The target is a Tyr recombinase domain-containing protein from Alphaproteobacteria.

Target sequence: MREGKAKVLSEQEFTRLLRVISVEQHAERNTAIIMMSFGLGLRVGEISTLIVGDVLNQNNAIRDHFQIRRANSKTNQNREVFLSNPKIQRALRTYLDWRRDHDPVAITQTSPLFRSQKGGAFTPNSLQQMMKRIFRRAGLPESVSSHSGRRSFATKLITGGIDIKSVSVLMGHRNISQTSEYCQSNPDVLRSAVVRAI

Starting nanobody, numbered sequentially along the chain: QVQLAESGGGLVQPGGSLRLSCSASGGIDFLDIVGWYRQAPGKQRELVASITTDEGGDTNYADSVKGRFTISRDNVEKRVYLEMNNLKPEDTAVYYCNALDDEHLYWGQGTQVTVSS

The predicted pose of the binder on its target:
Amino acid sequence: MREGKAKVLSEQEFTRLLRVISVEQHAERNTAIIMMSFGLGLRVGEISTLIVGDVLNQNNAIRDHFQIRRANSKTNQNREVFLSNPKIQRALRTYLDWRRDHDPVAITQTSPLFRSQKGGAFTPNSLQQMMKRIFRRAGLPESVSSHSGRRSFATKLITGGIDIKSVSVLMGHRNISQTSEYCQSNPDVLRSAVVRAI
Amino acid sequence: QVQLAESGGGLVQPGGSLRLSCSASGGIDFLDIVGWYRQAPGKQRELVASITTDEGGDTNYADSVKGRFTISRDNVEKRVYLEMNNLKPEDTAVYYCNALDDEHLYWGQGTQVTVSS
């Protein structure tokens, strides 16, 4: 039995979180990270391993979607991520433009998407700790953690009437019975659904 | 692994009522979303109702059941209920409890609801 659940943020709390981030150091990066967590339901480990080429094509445009390979790629169970929400596209564009102007070395398709202050990729633990600090600075209780994004994502979609199978697919769940075929047969449903998360 | 168990299905006349119940082997409090889907023969499985387990307890209903069905959560009994009123023959289906947590989607085995004269 697990100890306590991560808190789901209200819309008011999420708006305050973004406002606090916007006036702090690394505002562009941290806004994009929060958008990936709350707006796409990505795990902290998934966010920390993203590369620029996952979200940006060779023509410097934000992709409509991309795939994350799961840890067991032998099963060919890739997780599809849709970047259709304009708020997420703007946050990614703002951050990547900031990096182009400020990074000491030009970014490439294989560069880490989210760079720590030390210059390399976050580890999952370092990203989790950074997110915890942001939440505390926004006045959010200790029950808000890196897992709050996924819970808030799922809750918002369900409340908005999105089918639970679609939510499960968007969260990257490994269902025993049939998830990959459902994903491939309903891409427009998934693309439309993710816009409702934030 | 969480296991979901349904009860309360059966045969009822049109206009009648049933109450379905769902429980989970680790308790429903550790699940993020709990709900009911149904599947009539030859049809796709469809949403009936869902409820979130946060403090808000937000509910969602399919249009076909709004005003007739009510989903609720009992924090003392650790169960989710579906109160089905004014049942119609088209409500005949296998009703599945389902639930979602951070890593998994769970389904129950289903309980038959038959609305017939």
């Amino acid at each position: 039995m697990r100890e306590g659940k991560a808190k789901v943020l209200s819309e008011q709390e999420f708006t305050r979180l973004l406002r606090v981030i916007s006036v702090e150091q690394h505002a562009e990066r941290n806004t994009a990270i929060i958008m990936m967590s709350f707006g796409l339901g990505l795990r902290v480990g998934e966010i920390s391993t993203l590369i620029v080429g996952d979200v940006l094509n060779q023509n410097n445009a934000i992709r409509d979607h991309f795939q994350i390979r799961r840890a067991n790629s032998k099963t060919n169970q890739n997780r599809e991520v849709f970047l259709s929400n304009p708020k997420i596209q703007r946050a990614l564009r703002t951050y990547l433009d900031w990096r182009r102007d400020h990074d000491p070395v030009a970014i490439t398709q294989t560069s880490p998407l989210f760079r720590s202050q030390k210059g390399g990729a976050f580890t999952p633990n370092s990203l989790q700790q950074m997110m915890k600090r942001i939440f505390r600075r926004a006045g959010l209780p200790e029950s808000v953690s890196s897992h709050s994004g996924r819970r808030s994502f799922a809750t918002k979609l369900i409340t908005g009437g999105i089918d639970i199978k679609s939510v499960s697919v968007l969260m990257g769940h490994r269902n025993i019975s049939q998830t990959s075929e459902y994903c491939q047969s309903n891409p427009d449903v998934l693309r439309s659904a993710v816009v409702r998360a934030i | 692994q969480v296991q979901l168990a349904e009860s309360g299905g059966g045969l009822v006349q049109p206009g009648g009522s049933l109450r379905l119940s769902c429980s989970a082997s680790g308790g429903i409090d550790f699940l993020d979303i709990v709900g009911w889907y149904r599947q009539a023969p030859g049809k796709q499985r469809e949403l009936v109702a869902s409820i979130t387990t946060d403090e808000g307890g937000d509910t969602n209903y399919a249009d076909s059941v709004k005003g007739r069905f009510t989903i609720s959560r009992d924090n003392v009994e650790k169960r989710v209920y579906l109160e089905m009123n004014n049942l119609k023959p088209e409500d005949t289906a296998v009703y599945y409890c389902n639930a979602l947590d951070d890593e998994h989607l769970y389904w129950g085995q289903g309980t038959q609801v038959t609305v017939s004269s």

All structures and binding effects described here are computed predictions, and nothing has been measured.

The first candidate carries N98->D in the binder's CDR3, and relative to the starting design it is predicted to bind far worse. N98 only grazes target I164, and with aspartate no reliable binding pose emerges. A negative charge may be costly beside that hydrophobic side chain. The starting sequence remains the working design.

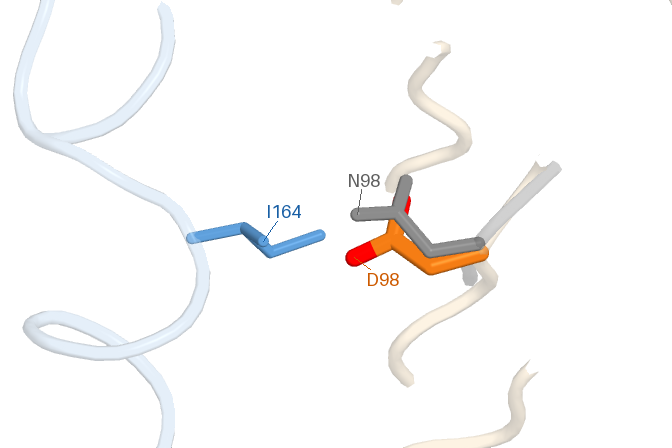
N98->D near target I164, overlaid on the earlier design's pose, with the old side chain gray, the new one orange and target residues blue. These views use one predicted model apiece and draw its polar contacts as dashes; the text counts only contacts that most of the models share.

Predicted affinity after D29->V, in CDR1, stands below that of the working design. D29 hydrogen bonds through its backbone to target K5, whereas valine hardly reaches it. Binder T52 also loses its packing on target T155. The branched side chain may shift the loop, and D29 stays.

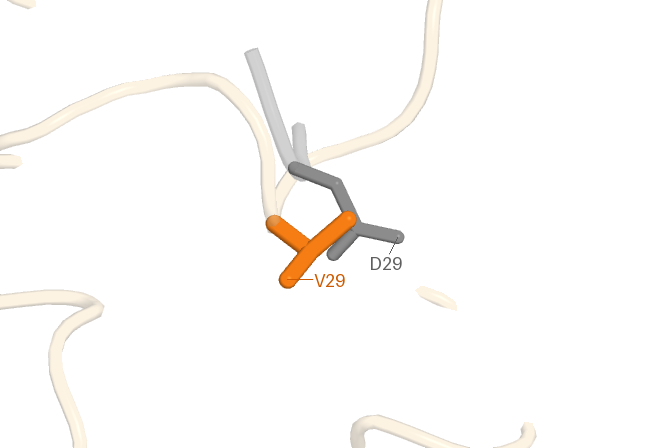
D29->V, with no target residue close enough to be drawn.

For I33->H, also in CDR1, the computed call on binding is unfavorable. Isoleucine packs on target A154 and I158, while histidine keeps only I158. Binder N60 gains contact with target T159, but binder Y37 loses its hydrogen bond to the target's I164 backbone. A flat, polar ring seems a poorer match for this aliphatic patch, and the edit is dropped.

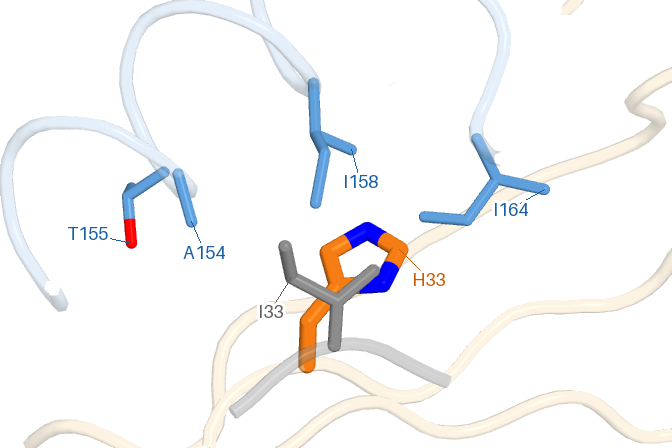
I33->H with target A154, T155, I158 and I164.

In the L105->Y variant, predicted recognition of the target is much poorer. This CDR3 leucine rests against target I164, K165 and S168, and tyrosine leaves the complex without a dependable pose. The larger, rigid ring may not fit against that helix. L105 is retained.

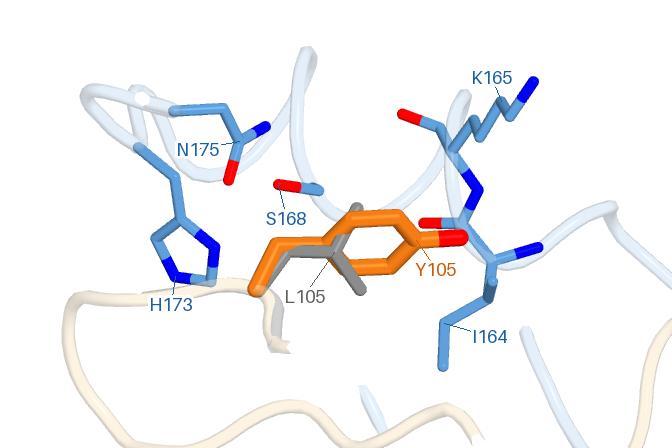
L105->Y overlaid on the earlier pose, with target I164, K165, S168, H173 and N175.

Benchmarked against the working design, L105->N ranks far lower for predicted binding. Again no pose can be trusted. Asparagine is close to leucine in size but polar, so the two substitutions together suggest that this site needs both leucine's shape and its hydrophobicity. The working design is unchanged.

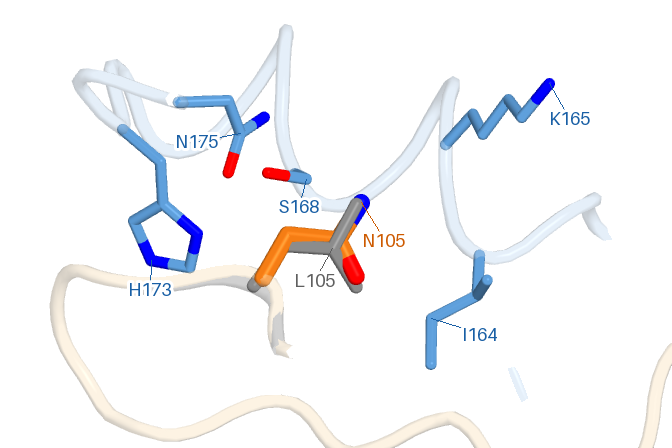
L105->N overlaid on the earlier pose, with target I164, K165, S168, H173 and N175.

Relative to the working design, T52->E in CDR2 is expected to bind far worse. The compact threonine packs on target T155, and the glutamate variant has no well-defined placement. A longer, charged side chain is plausibly hard to accommodate in so close a contact, and T52 stays.

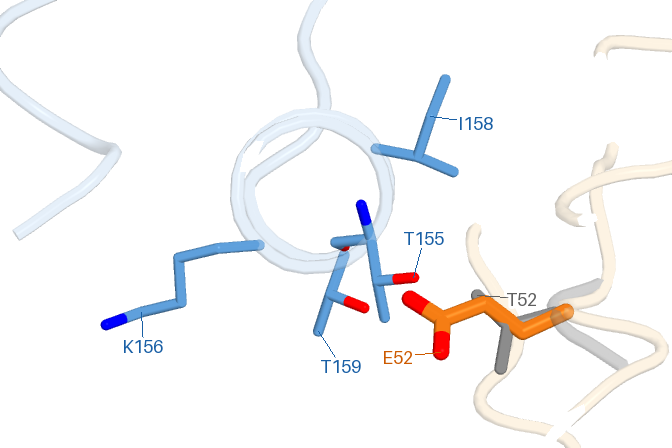
T52->E overlaid on the earlier pose, with target T155, K156, I158 and T159.

Predicted affinity after H104->G, in CDR3, stands far above that of the working design. The histidine only brushes target H173, whereas glycine forms a backbone hydrogen bond to it. Binder I33 also gains packing on target I164, although binder E103 gives up its salt bridge with target R43. Glycine may let the loop bend closer to the target. This candidate becomes the working design.

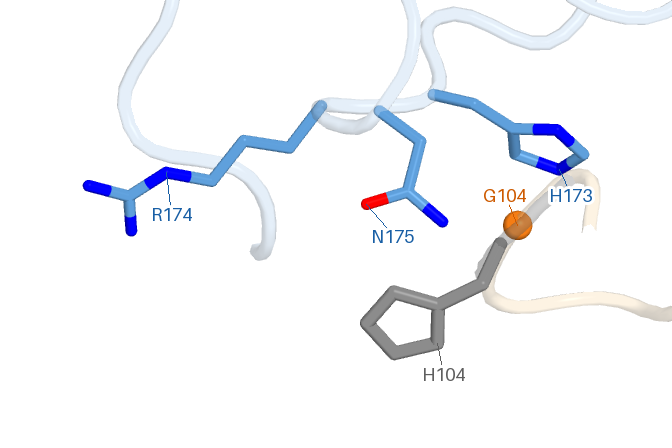
H104->G with target H173, R174 and N175.

For L100->P in CDR3, the computed call is strongly unfavorable. Leucine nests among target I164, V167, S168, M171 and H173, a largely hydrophobic pocket, and proline yields no convincing pose. Its short ring probably underfills the pocket and may also distort the loop. The edit is discarded.

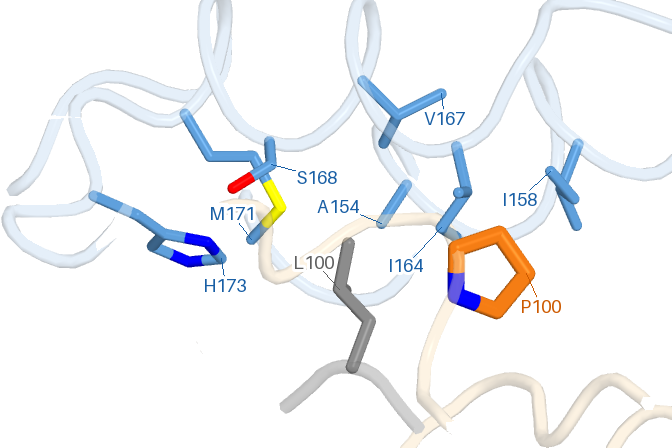
L100->P overlaid on the earlier pose, with target A154, I158, I164, V167, S168, M171 and H173.

In the L100->R variant, modelled recognition of the target is also much poorer. No reliable pose replaces the leucine's snug fit. Arginine has length to spare, but it would likely bury a charge among nonpolar side chains. L100 remains.

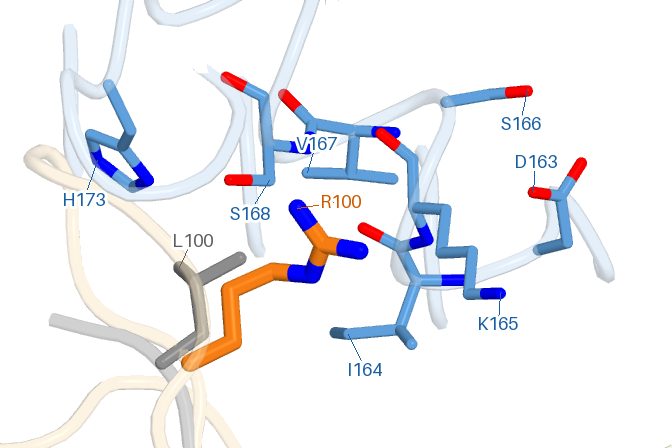
L100->R overlaid on the earlier pose, with target D163, I164, K165, S166, V167, S168 and H173.

Against the working design, G104->A ranks far lower for predicted binding. The backbone hydrogen bond to target H173 fades to a marginal contact. Binder N98 now packs on target I164, while binder I33 no longer does. So large a cost for one methyl group suggests the loop needs a backbone shape, or a close approach, best allowed by glycine. G104 is kept.

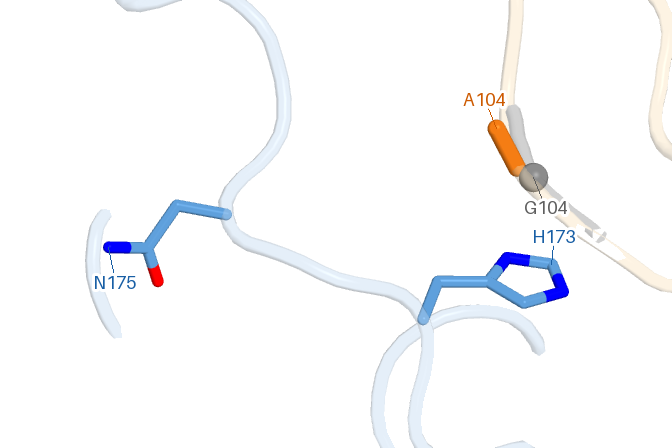
G104->A with target H173 and N175.

Relative to the working design, D58->Q in CDR2 is predicted to bind better. Aspartate both packs on and hydrogen bonds to target T159, and glutamine keeps only the packing. The contacts do not explain the gain, though a neutral side chain may be cheaper to bury here. Q58 joins G104 in the working design.

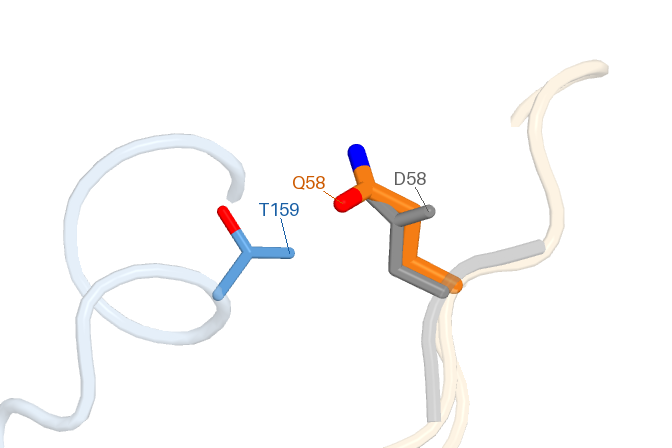
D58->Q with target T159.

Predicted affinity after D101->N, in CDR3, stands about level with that of the working design. Both residues hydrogen bond to target H173 through the backbone, so the side chain's charge appears to matter little. The edit is not carried forward.

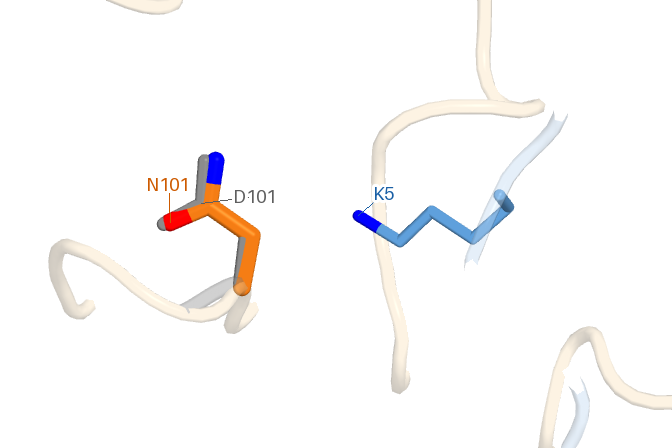
D101->N with target K5.

For G104->R, the computed call on binding is unfavorable. Arginine merely skims target H173 and N175, and the backbone hydrogen bond to H173 is gone. Histidine, alanine and arginine all lack that bond, which points to a need for glycine itself, with no simple trend in side-chain size. G104 stays.

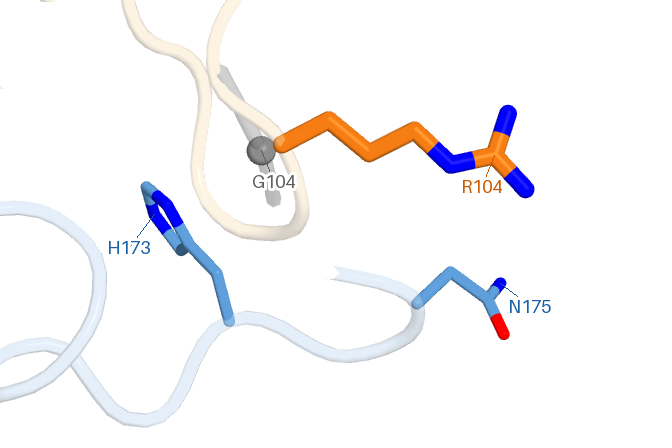
G104->R with target H173 and N175.

In the N98->M variant, predicted recognition of the target is poorer. Methionine packs on target I164, which asparagine hardly touches, but the surrounding contacts rearrange. Binder I33 trades target I164 for T155, and binder N60 replaces Q58 against target T159. Binder D54 gains a hydrogen bond to the target's V8 backbone, while binder T53 loses its backbone bond to target R151. The extra bulk may displace better contacts. Given the aspartate result too, a small, neutral residue seems to suit this position, and N98 remains.

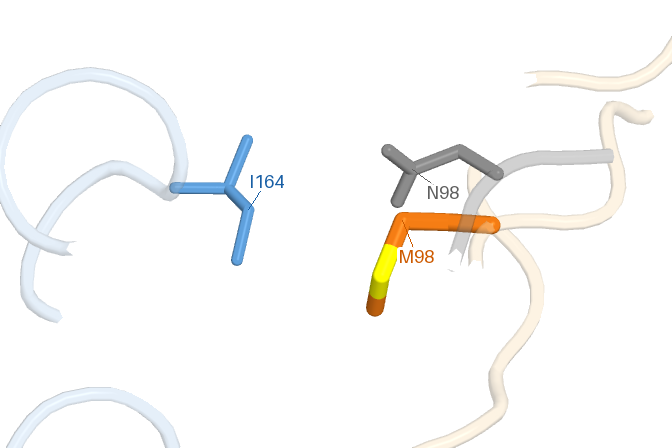
N98->M with target I164.

Benchmarked against the working design, F30->Q in CDR1 ranks higher for predicted binding. Glutamine preserves phenylalanine's packing on target R2 and adds a backbone hydrogen bond to target K5. A flexible, polar residue may settle more easily along this charged stretch of the target. Q30 enters the working design.

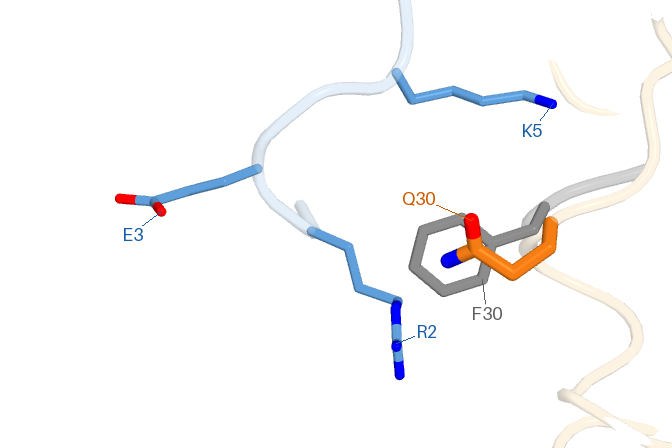
F30->Q with target R2, E3 and K5.

Relative to the working design, L100->A is predicted to bind far worse. Alanine abandons the pocket formed by target I164, V167, S168 and M171, keeping only a faint contact with H173. New backbone-to-backbone hydrogen bonds link binder E103 to target R174 and N175, and binder L105 to N175. However, binder I33 comes away from target A154 and I164, and binder T53 loses its backbone bond to target R151. The new bonds apparently cannot make up for an emptied pocket, and L100 is retained.

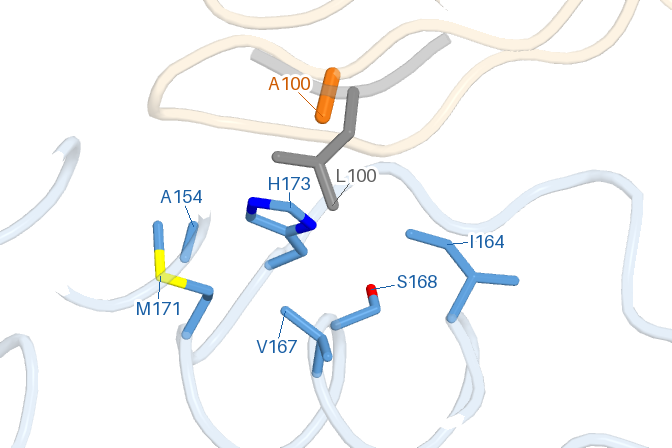
L100->A with target A154, I164, V167, S168, M171 and H173.

Predicted affinity after D32->T, in CDR1, stands about level with that of the working design. Aspartate forms salt bridges with target K5 and R151 and packs on R151, whereas threonine packs on target A154 and T155. Binder Q30 gains contact with target G4 but loses its bond to K5, binder L31 gains a backbone bond to target R151, and binder I33 loses target A154 and I164. The gains and losses seem to cancel, and D32 stays.

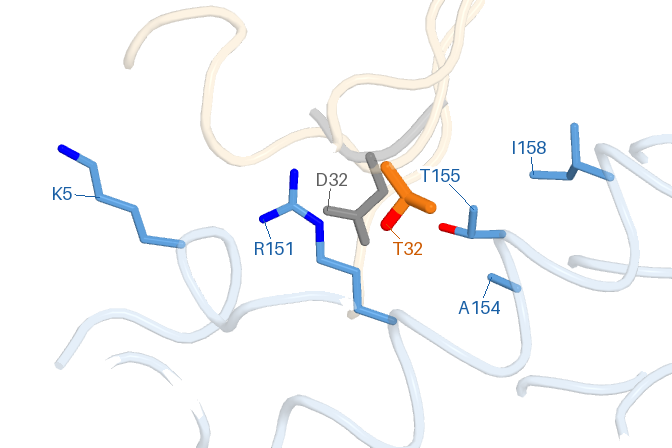
D32->T with target K5, R151, A154, T155 and I158.

The best design overall combines H104->G, D58->Q and F30->Q. It is predicted to bind far better than the start, with a confidently modelled interface.

Final sequence: QVQLAESGGGLVQPGGSLRLSCSASGGIDQLDIVGWYRQAPGKQRELVASITTDEGGQTNYADSVKGRFTISRDNVEKRVYLEMNNLKPEDTAVYYCNALDDEGLYWGQGTQVTVSS

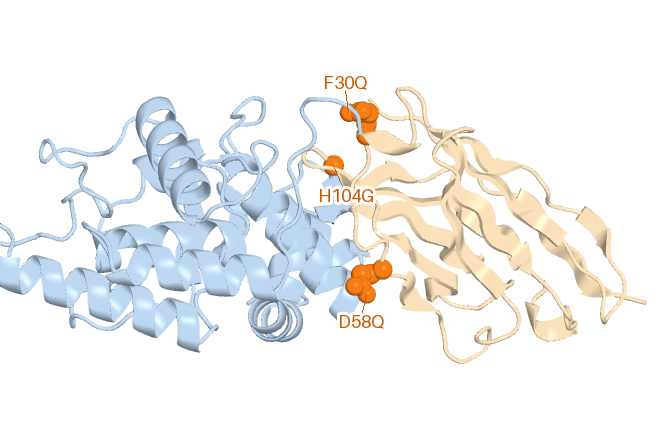
The final complex, with the target pale blue, the binder pale orange and side chains that differ from the start as orange spheres.

The predictions favor a binder with an aliphatic center: L100 in the pocket of target I164, V167, S168, M171 and H173, L105 against target I164 and S168, and I33 across target A154, I158 and I164. Beside it, they favor glycine at binder position 104, whose backbone joins those of binder D101 and D102 in bonding to target H173.

Around that center, the modelled binder meets the target's basic residues with aspartates: its D29 pairs with R2, its D32 with K5 and R151, and its D102 with R150. Not every charge is needed, since threonine at binder position 32 and asparagine at 101 are predicted to do about as well as aspartate. Neutral, polar residues are favored at binder N98 near target I164, T52 on target T155, Q58 on target T159, and Q30 along target R2 and K5.

The predictions argue against shrinking or charging binder L100, making L105 polar or aromatic, and replacing G104. They also disfavor acids at binder positions 52 and 98, methionine at 98, histidine at 33 and valine at 29.